User: How can a nanobody grip a site that puts acidic and greasy side chains along a helix, right beside a strand with exposed backbone? The target is HypA, a hydrogenase maturation factor from Lolliginicoccus.

Target: MHELAITESIVDAVCEHAAGRRVRSVQVEIGALCAVVPDAMHFCFDLATAGTIADGAALDLDIITARARCKACDREFVLVDMILLCDCGSADVDVITGREMCIKSMKVG

Starting nanobody: DVQLQESGGGLVQAGGSLRLSCAASGSTSSIKSMGWWRQAPGKEREFVARIFIAGLTVLADSVKGRFTISIDSAENTLALQMNRLKPEDTAVYYCFAGAGGDYWGQGTQVTVSS

Co-folded model of the target and the binder:
């Protein structure tokens, strides 16, 4: 499962960086184009953290709106349904945001 | 086994940019994450950035907003884009791969002059 692999990576990273301290929360930025299901992320995170120093930690998902710029008509627009197509009919677009996948912060203690 | 080859180090003035690359070869299908650590003279090796095969990235607080880690579409080349470099970034930068064991490159020197 896509979300399981991502959450396992999150748990691996936070446990390593916690240096033995309990992990209380982790904030993760995820772009809308990464096609993750938030409920699935929370479910998988709870499973992956069980029995670790991150057990019971809050997962804070910051879903980043996908935005693109059309190279044909120079318009900037929001990508709502993951289709990389400008209203002008051009598929020649640059993705500005929406592909992020990174740990933003974590709280320990 | 995994072999790592760094490139792209050098001398740059403060405020400048460098791009480090790390090519992985050998048993690369076992790689779960790759990253960069650095060691300045007289200091312990410290974490810089890591990227997991699933796409998750982690950066050290000292480089957030200035460094970007990525993997080439070929999946065998790790990159570290370093912008707004400071003298404090001067170090030997080591490529790292996690693949059931720890694999390290030979290191590449980055020197930032004030």
């Amino acid at each position: 499962m896509h979300e399981l692999a991502i959450t396992e990576s999150i748990v691996d990273a936070v446990c390593e960086h916690a240096a033995g301290r309990r992990v209380r929360s982790v904030q993760v930025e995820i772009g809308a184009l990464c096609a993750v299901v938030p409920d699935a992320m929370h479910f998988c995170f709870d499973l992956a953290t069980a029995g670790t120093i991150a057990d019971g930690a809050a997962l804070d998902l910051d879903i980043i709106t996908a935005r693109a710029r059309c190279k044909a008509c120079d318009r900037e627009f929001v990508l709502v349904d993951m289709i990389l197509l400008c209203d002008c009919g051009s598929a020649d677009v640059d993705v500005i945001t929406g592909r992020e996948m990174c740990i933003k912060s974590m709280k320990v203690g | 086994d995994v072999q790592l080859q760094e490139s792209g180090g050098g001398l740059v003035q403060a405020g400048g940019s460098l791009r480090l690359s790390c090519a992985a070869s050998g048993s690369t299908s076992s790689i779960k994450s790759m990253g960069w650590w650095r060691q300045a003279p007289g200091k312990e090796r410290e974490f810089v950035a890591r990227i997991f095969i699933a796409g998750l990235t982690v950066l050290a607080d000292s480089v957030k907003g200035r460094f970007t880690i990525s993997i080439d579409s070929a999946e065998n080349t790790l990159a570290l884009q370093m912008n707004r470099l400071k003298p404090e970034d001067t170090a030997v930068y080591y490529c790292f791969a996690g693949a059931g064991g720890d694999y390290w490159g030979q290191g590449t020197q980055v020197t930032v002059s004030s």

Reply: It must pair charges, cover nonpolar surface and satisfy backbone hydrogen bonds together. All structures and binding outcomes here are computed, not measured. Numbering is sequential along each chain, without an antibody scheme.

Initially, CDR2 makes most contacts. Binder Arg50, Phe52 and Ala54 face the helix, Leu56 spans helix and strand, and Thr57 and Val58 follow the strand.

User: Is this binder improved by phenylalanine 52 to proline with leucine 56 to phenylalanine?

Reply: It appears not; predicted binding worsens greatly. Binder Phe52 covers target Ser9, Asp12 and Ala13, while Leu56 nestles against target Ser9, Ile10 and Met101 through Ile103. The variant has no reliable pose, so loop distortion by proline and crowding by phenylalanine are only guesses.

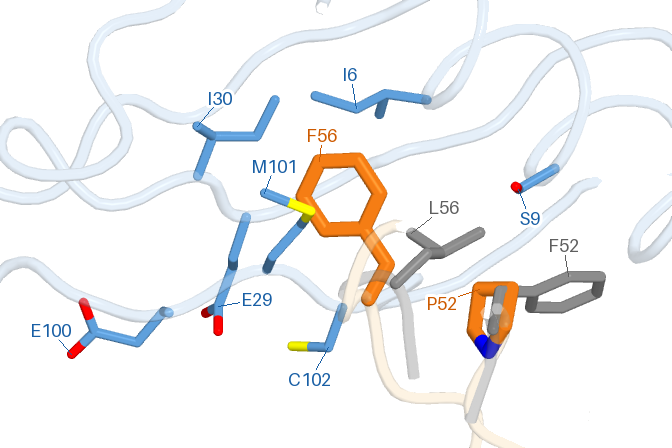
Leucine 56 to phenylalanine and phenylalanine 52 to proline, overlaid on the parent pose near target Ser9 and Met101, with old side chains gray, new ones orange and target residues blue. Here and below, any dashes link polar atoms that lie close in one sampled model; only those that persist from model to model count as bonds in the text.

User: Would alanine 54 to threonine with glycine 98 to lysine be a step backward?

Reply: No, a predicted step forward, and this becomes the parent sequence. Binder Thr54 keeps alanine's contacts with target Ala5 and Ile6 and adds a hydrogen bond to Ser9. Position 98, in CDR3, makes no lasting contact either way, so the hydroxyl is the likelier contributor.

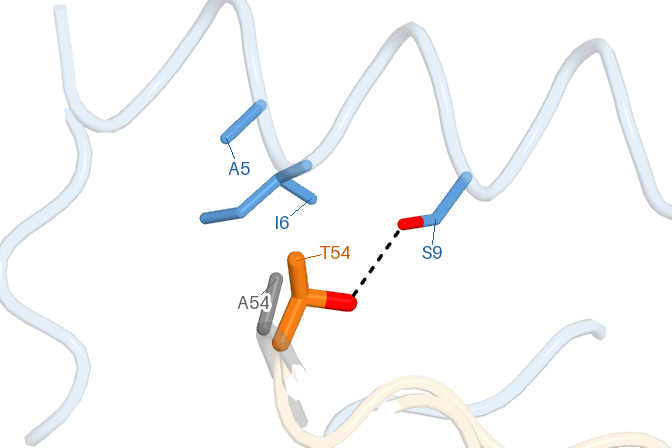
Alanine 54 to threonine, with target Ala5, Ile6 and Ser9.

User: Identify the impact of arginine 50 to leucine with glycine 55 to methionine.

Reply: Predicted binding strength decreases. Binder Arg50 forms salt bridges with target Asp12 and Glu16, which uncharged leucine cannot replace. CDR2's Met55 only grazes target Met101, as glycine does, so the lost charge pairing probably matters more.

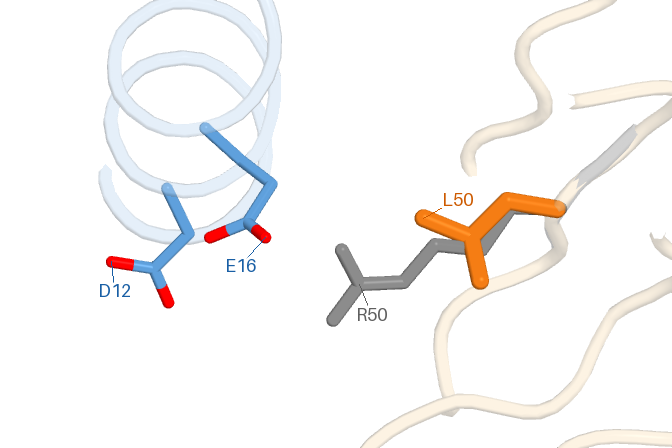
Arginine 50 to leucine, with target Asp12 and Glu16.

User: What would you expect from arginine 50 to leucine with phenylalanine 52 to isoleucine?

Reply: Probably much weaker binding. No dependable pose emerges to explain it, but the design removes both the charge and the flat ring that face the target helix.

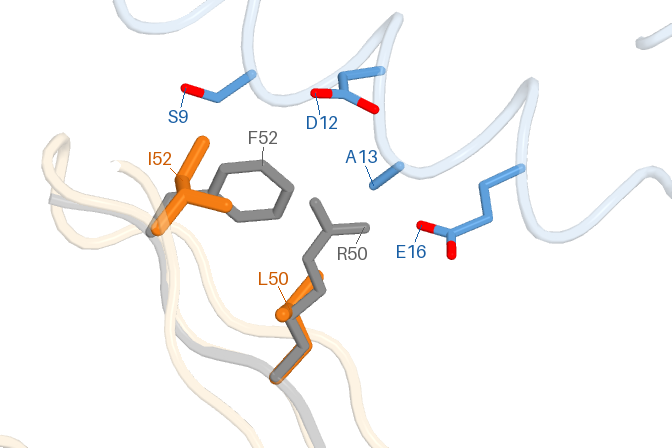
Phenylalanine 52 to isoleucine and arginine 50 to leucine, overlaid on the parent pose near target Ser9, Asp12, Ala13 and Glu16.

User: Do arginine 50 to lysine, phenylalanine 52 to glutamine and threonine 54 to serine make the association less stable?

Reply: Yes, far less stable in the model. Binder Lys50 keeps target Glu16 and hydrogen-bonds to His17, but loses Asp12. Gln52 merely brushes the helix. Ser54 still bonds to target Ser9 but, lacking threonine's methyl group, leaves Ala5 and Ile6. Any of these losses could contribute.

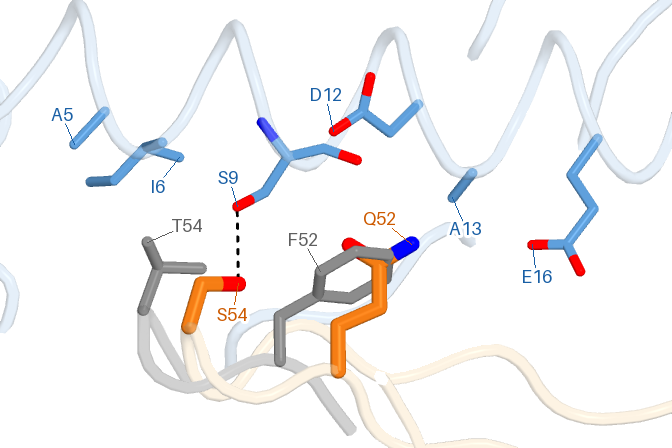
Threonine 54 to serine and phenylalanine 52 to glutamine, with target Ala5, Ile6, Ser9, Asp12 and Ala13.

User: Is the binder improved by arginine 50 to lysine with valine 58 to glycine?

Reply: It appears not; predicted binding falls sharply. Lysine again pairs with target Glu16 alone, suggesting that arginine's broad guanidinium group better spans the acids. Glycine also gives up valine's nonpolar contact with target Ile103.

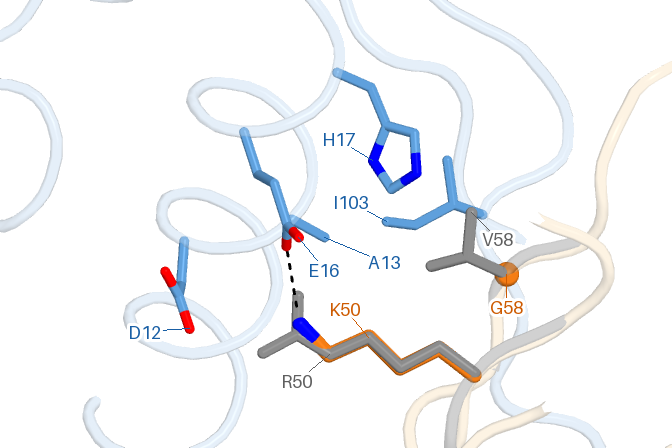
Arginine 50 to lysine and valine 58 to glycine, with target Asp12, Glu16 and Ile103.

User: Would threonine 54 to glycine with threonine 57 to glutamate be a step backward?

Reply: Yes, a large one by prediction. Binder Gly54 abandons the helix and only skims target Met101. Glu57 retains backbone pairing with target Met101 and Ile103 but loses threonine's side-chain bond to the Met101 backbone. Binder Arg50 also loses target Asp12, so the disturbance seems to spread.

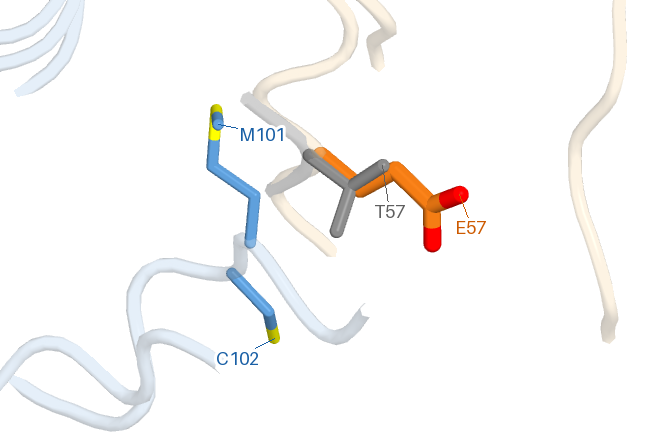
Threonine 57 to glutamate, with target Met101 and Cys102.

User: Identify the impact of phenylalanine 52 to tyrosine with aspartate 102 to glutamate.

Reply: Predicted binding strength increases, and both substitutions enter the parent sequence. Binder Tyr52 preserves the ring's contacts while its hydroxyl bonds to target Asp12. That plausibly explains the gain, since binder position 102, in CDR3, has no persistent contact before or after.

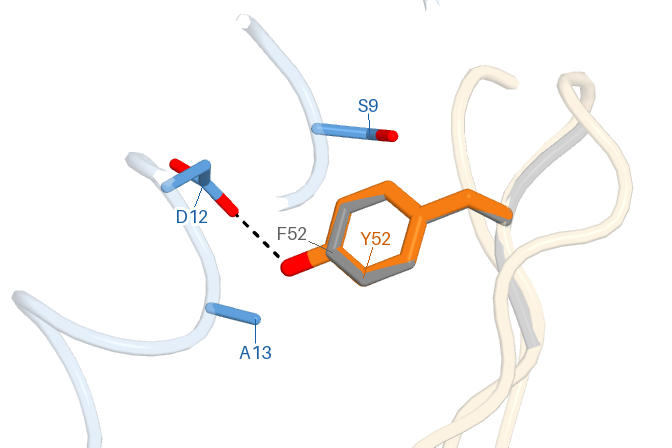
Phenylalanine 52 to tyrosine, with target Ser9, Asp12 and Ala13.

User: What would you expect from arginine 50 to lysine with tyrosine 52 to histidine?

Reply: Probably a severe weakening. Binder Lys50 holds only target Glu16, and the smaller His52 ring touches only Ser9. Target Asp12 thus loses its salt bridge and its hydrogen bond together.

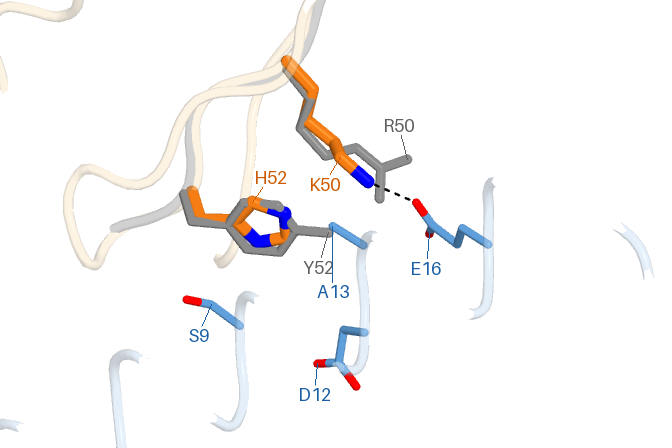
Tyrosine 52 to histidine and arginine 50 to lysine, with target Ser9, Asp12, Ala13 and Glu16.

User: Do tyrosine 52 to phenylalanine and leucine 56 to proline make the association less stable?

Reply: Yes, predicted stability drops greatly. Binder Phe52 cannot hydrogen-bond to target Asp12. Pro56 picks up target Ile6, which binder Thr54 loses, but no longer reaches Cys102 or Ile103. Proline seems too compact to fill the space between helix and strand.

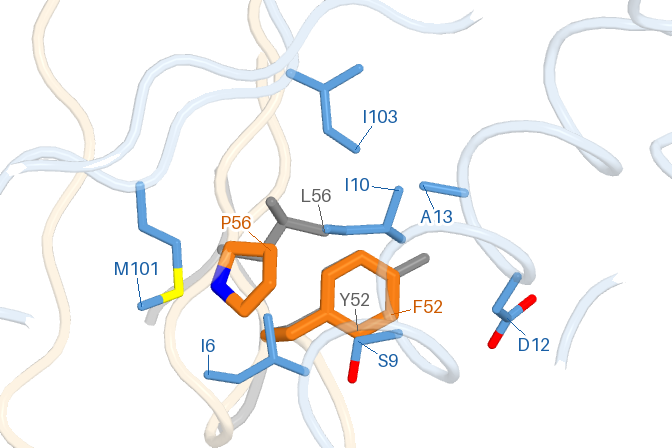
Leucine 56 to proline and tyrosine 52 to phenylalanine, with target Ile6, Ile10, Asp12, Met101 and Ile103.

User: Is the binder improved by arginine 50 to tyrosine with tyrosine 52 to isoleucine?

Reply: It appears not; predicted binding is far worse. With no trustworthy pose, I can only infer that a neutral ring at 50 cannot make up for removing both partners of target Asp12.

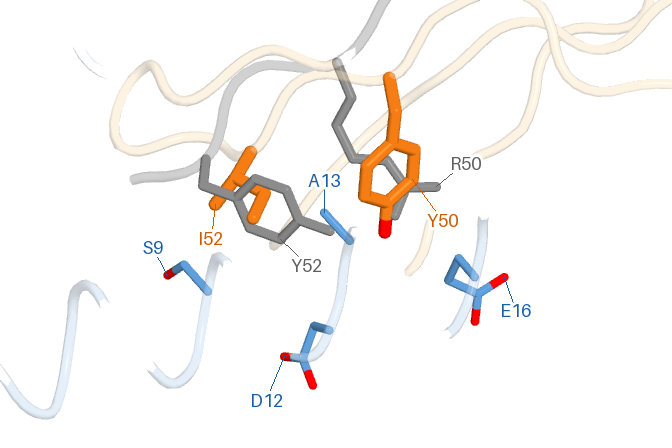
Tyrosine 52 to isoleucine and arginine 50 to tyrosine, overlaid on the parent pose near target Ser9, Asp12, Ala13 and Glu16.

User: Would tyrosine 52 to histidine, glycine 55 to serine and valine 58 to isoleucine be a step backward?

Reply: Yes, modelled binding worsens greatly. Binder His52 keeps the helix contacts but lacks the bond to target Asp12. Ser55 still just grazes target Met101, Ile58 adds His17 to its Ile103 contact, and Thr54 shifts from Ile6 toward Ser9. These modest changes do not fully explain so large a drop.

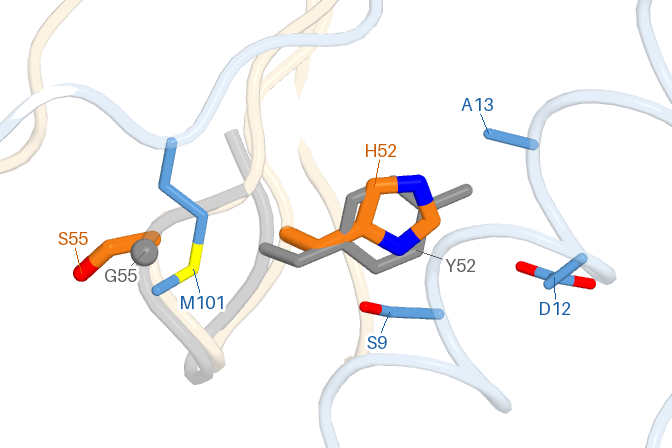
Tyrosine 52 to histidine and glycine 55 to serine, with target Ser9, Asp12, Ala13 and Met101.

User: Identify the impact of leucine 56 to methionine with threonine 57 to valine.

Reply: Predicted binding strength decreases. The longer Met56 reaches target Val28 but leaves Ser9, perhaps fitting less snugly. Val57 maintains backbone pairing, yet loses the hydroxyl bond to target Met101 and gains nothing in return.

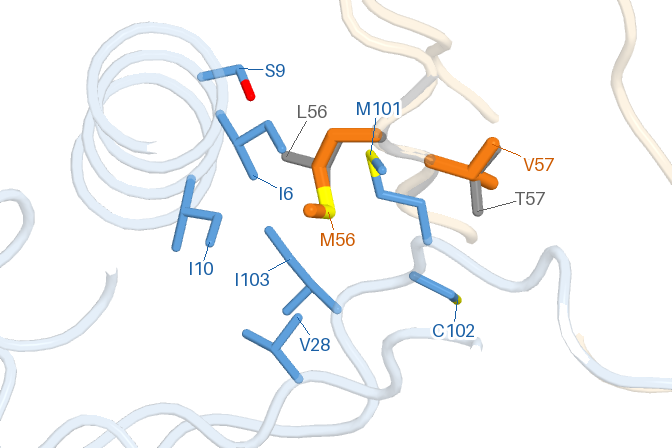
Leucine 56 to methionine and threonine 57 to valine, with target Ser9, Val28 and Met101.

User: What would you expect from lysine 32 to serine, threonine 57 to phenylalanine and valine 58 to leucine?

Reply: Probably stronger binding, making this the parent sequence. Binder Phe57 keeps the backbone pairing and trades the hydroxyl bond for ring contact with target Glu100, Met101 and Cys102. Leu58 moves from target Ile103 to Ala13 and His17, and binder Lys98 now forms a salt bridge with target Glu16. Position 32, in CDR1, stays out of steady contact. Broader surface coverage may help, but no single substitution can be credited.

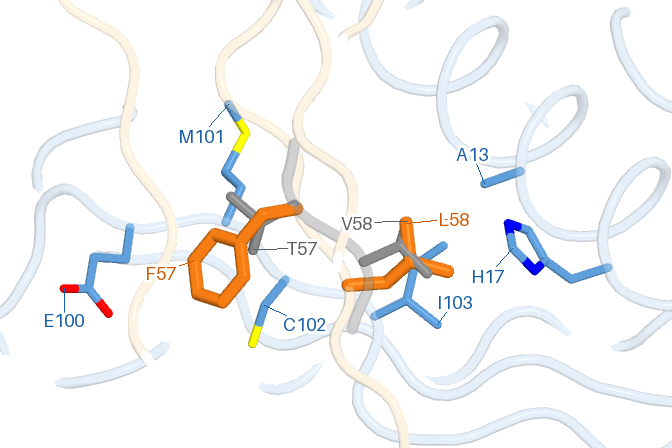
Threonine 57 to phenylalanine and valine 58 to leucine, with target Ala13, His17, Glu100, Met101 and Cys102.

User: Do tyrosine 52 to phenylalanine, threonine 54 to methionine and phenylalanine 57 to tyrosine make the association less stable?

Reply: Yes, much less stable by prediction. In this parent, binder Tyr52 bonds to target Asp12 and the Ala13 backbone; phenylalanine does neither. Met54 exchanges target Ala5 and the Ser9 bond for Ile6 and Met101, while Tyr57 loses Glu100. Binder Leu58 gains target Ile103, but Lys98 loses its salt bridge. Added nonpolar contact apparently cannot offset the polar losses.

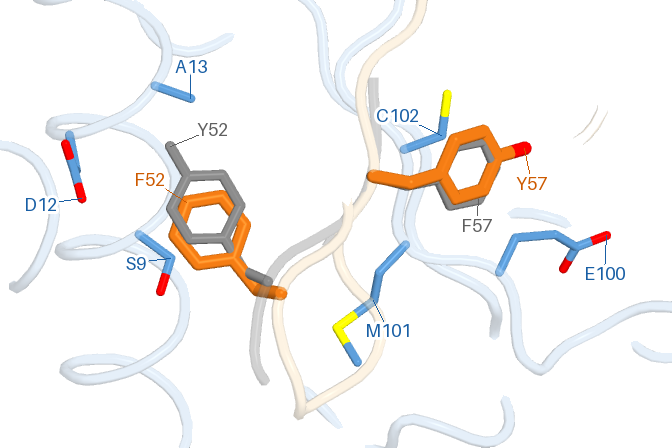
Phenylalanine 57 to tyrosine and tyrosine 52 to phenylalanine, with target Asp12, Ala13, Glu100 and Met101.

User: Is the binder improved by tyrosine 52 to phenylalanine with leucine 58 to valine?

Reply: It appears not; predicted binding worsens. Binder Phe52 covers the helix without tyrosine's hydrogen bonds, Val58 retreats from target Ala13 and His17 to Ile103, and Lys98 loses target Glu16. The two reversions may share the cost.

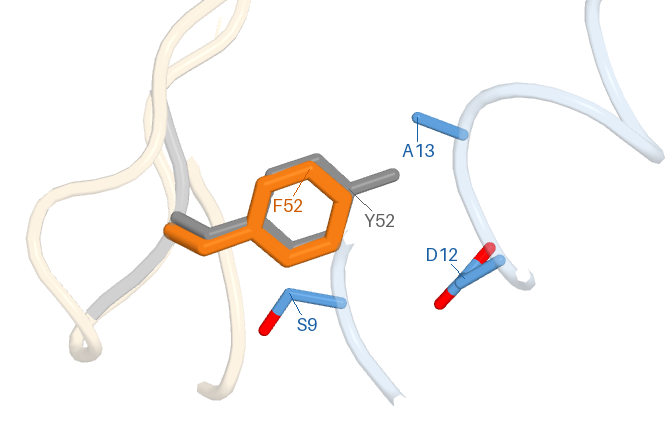
Tyrosine 52 to phenylalanine, with target Ser9, Asp12 and Ala13.

User: Which design is best overall?

Reply: The one carrying Ser32, Tyr52, Thr54, Phe57, Leu58, Lys98 and Glu102. It is predicted to bind far better than the start, with a confidently modelled interface.

Final nanobody: DVQLQESGGGLVQAGGSLRLSCAASGSTSSISSMGWWRQAPGKEREFVARIYITGLFLLADSVKGRFTISIDSAENTLALQMNRLKPEDTAVYYCFAKAGGEYWGQGTQVTVSS

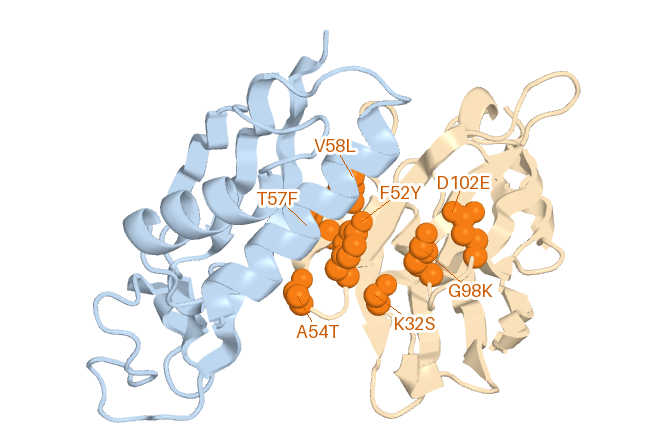
The final complex, target pale blue and binder pale orange, with side chains that differ from the start as orange spheres.

User: What does this target want from a binder?

Reply: Along the helix, the predictions favor arginine at binder position 50 to span target Asp12 and Glu16, tyrosine at 52 for its ring and hydroxyl, and threonine at 54 to touch Ala5 and bond to Ser9. They favor leucine at 56 between helix and strand, phenylalanine at 57 over the paired backbones, and leucine at 58 against target Ala13 and His17. Binder Lys98 adds charge pairing with target Glu16, while framework Phe47 meets target His17 and Lys64 bonds to the target's Lys104 backbone.

They disfavor replacing Arg50, even with lysine, losing the ring or hydroxyl at 52, proline at 52 or 56, and glycine at 54 or 58. Binder Glu102 sits near like-charged target Glu16, a possible liability. Because substitutions always come in groups, each preference remains an inference.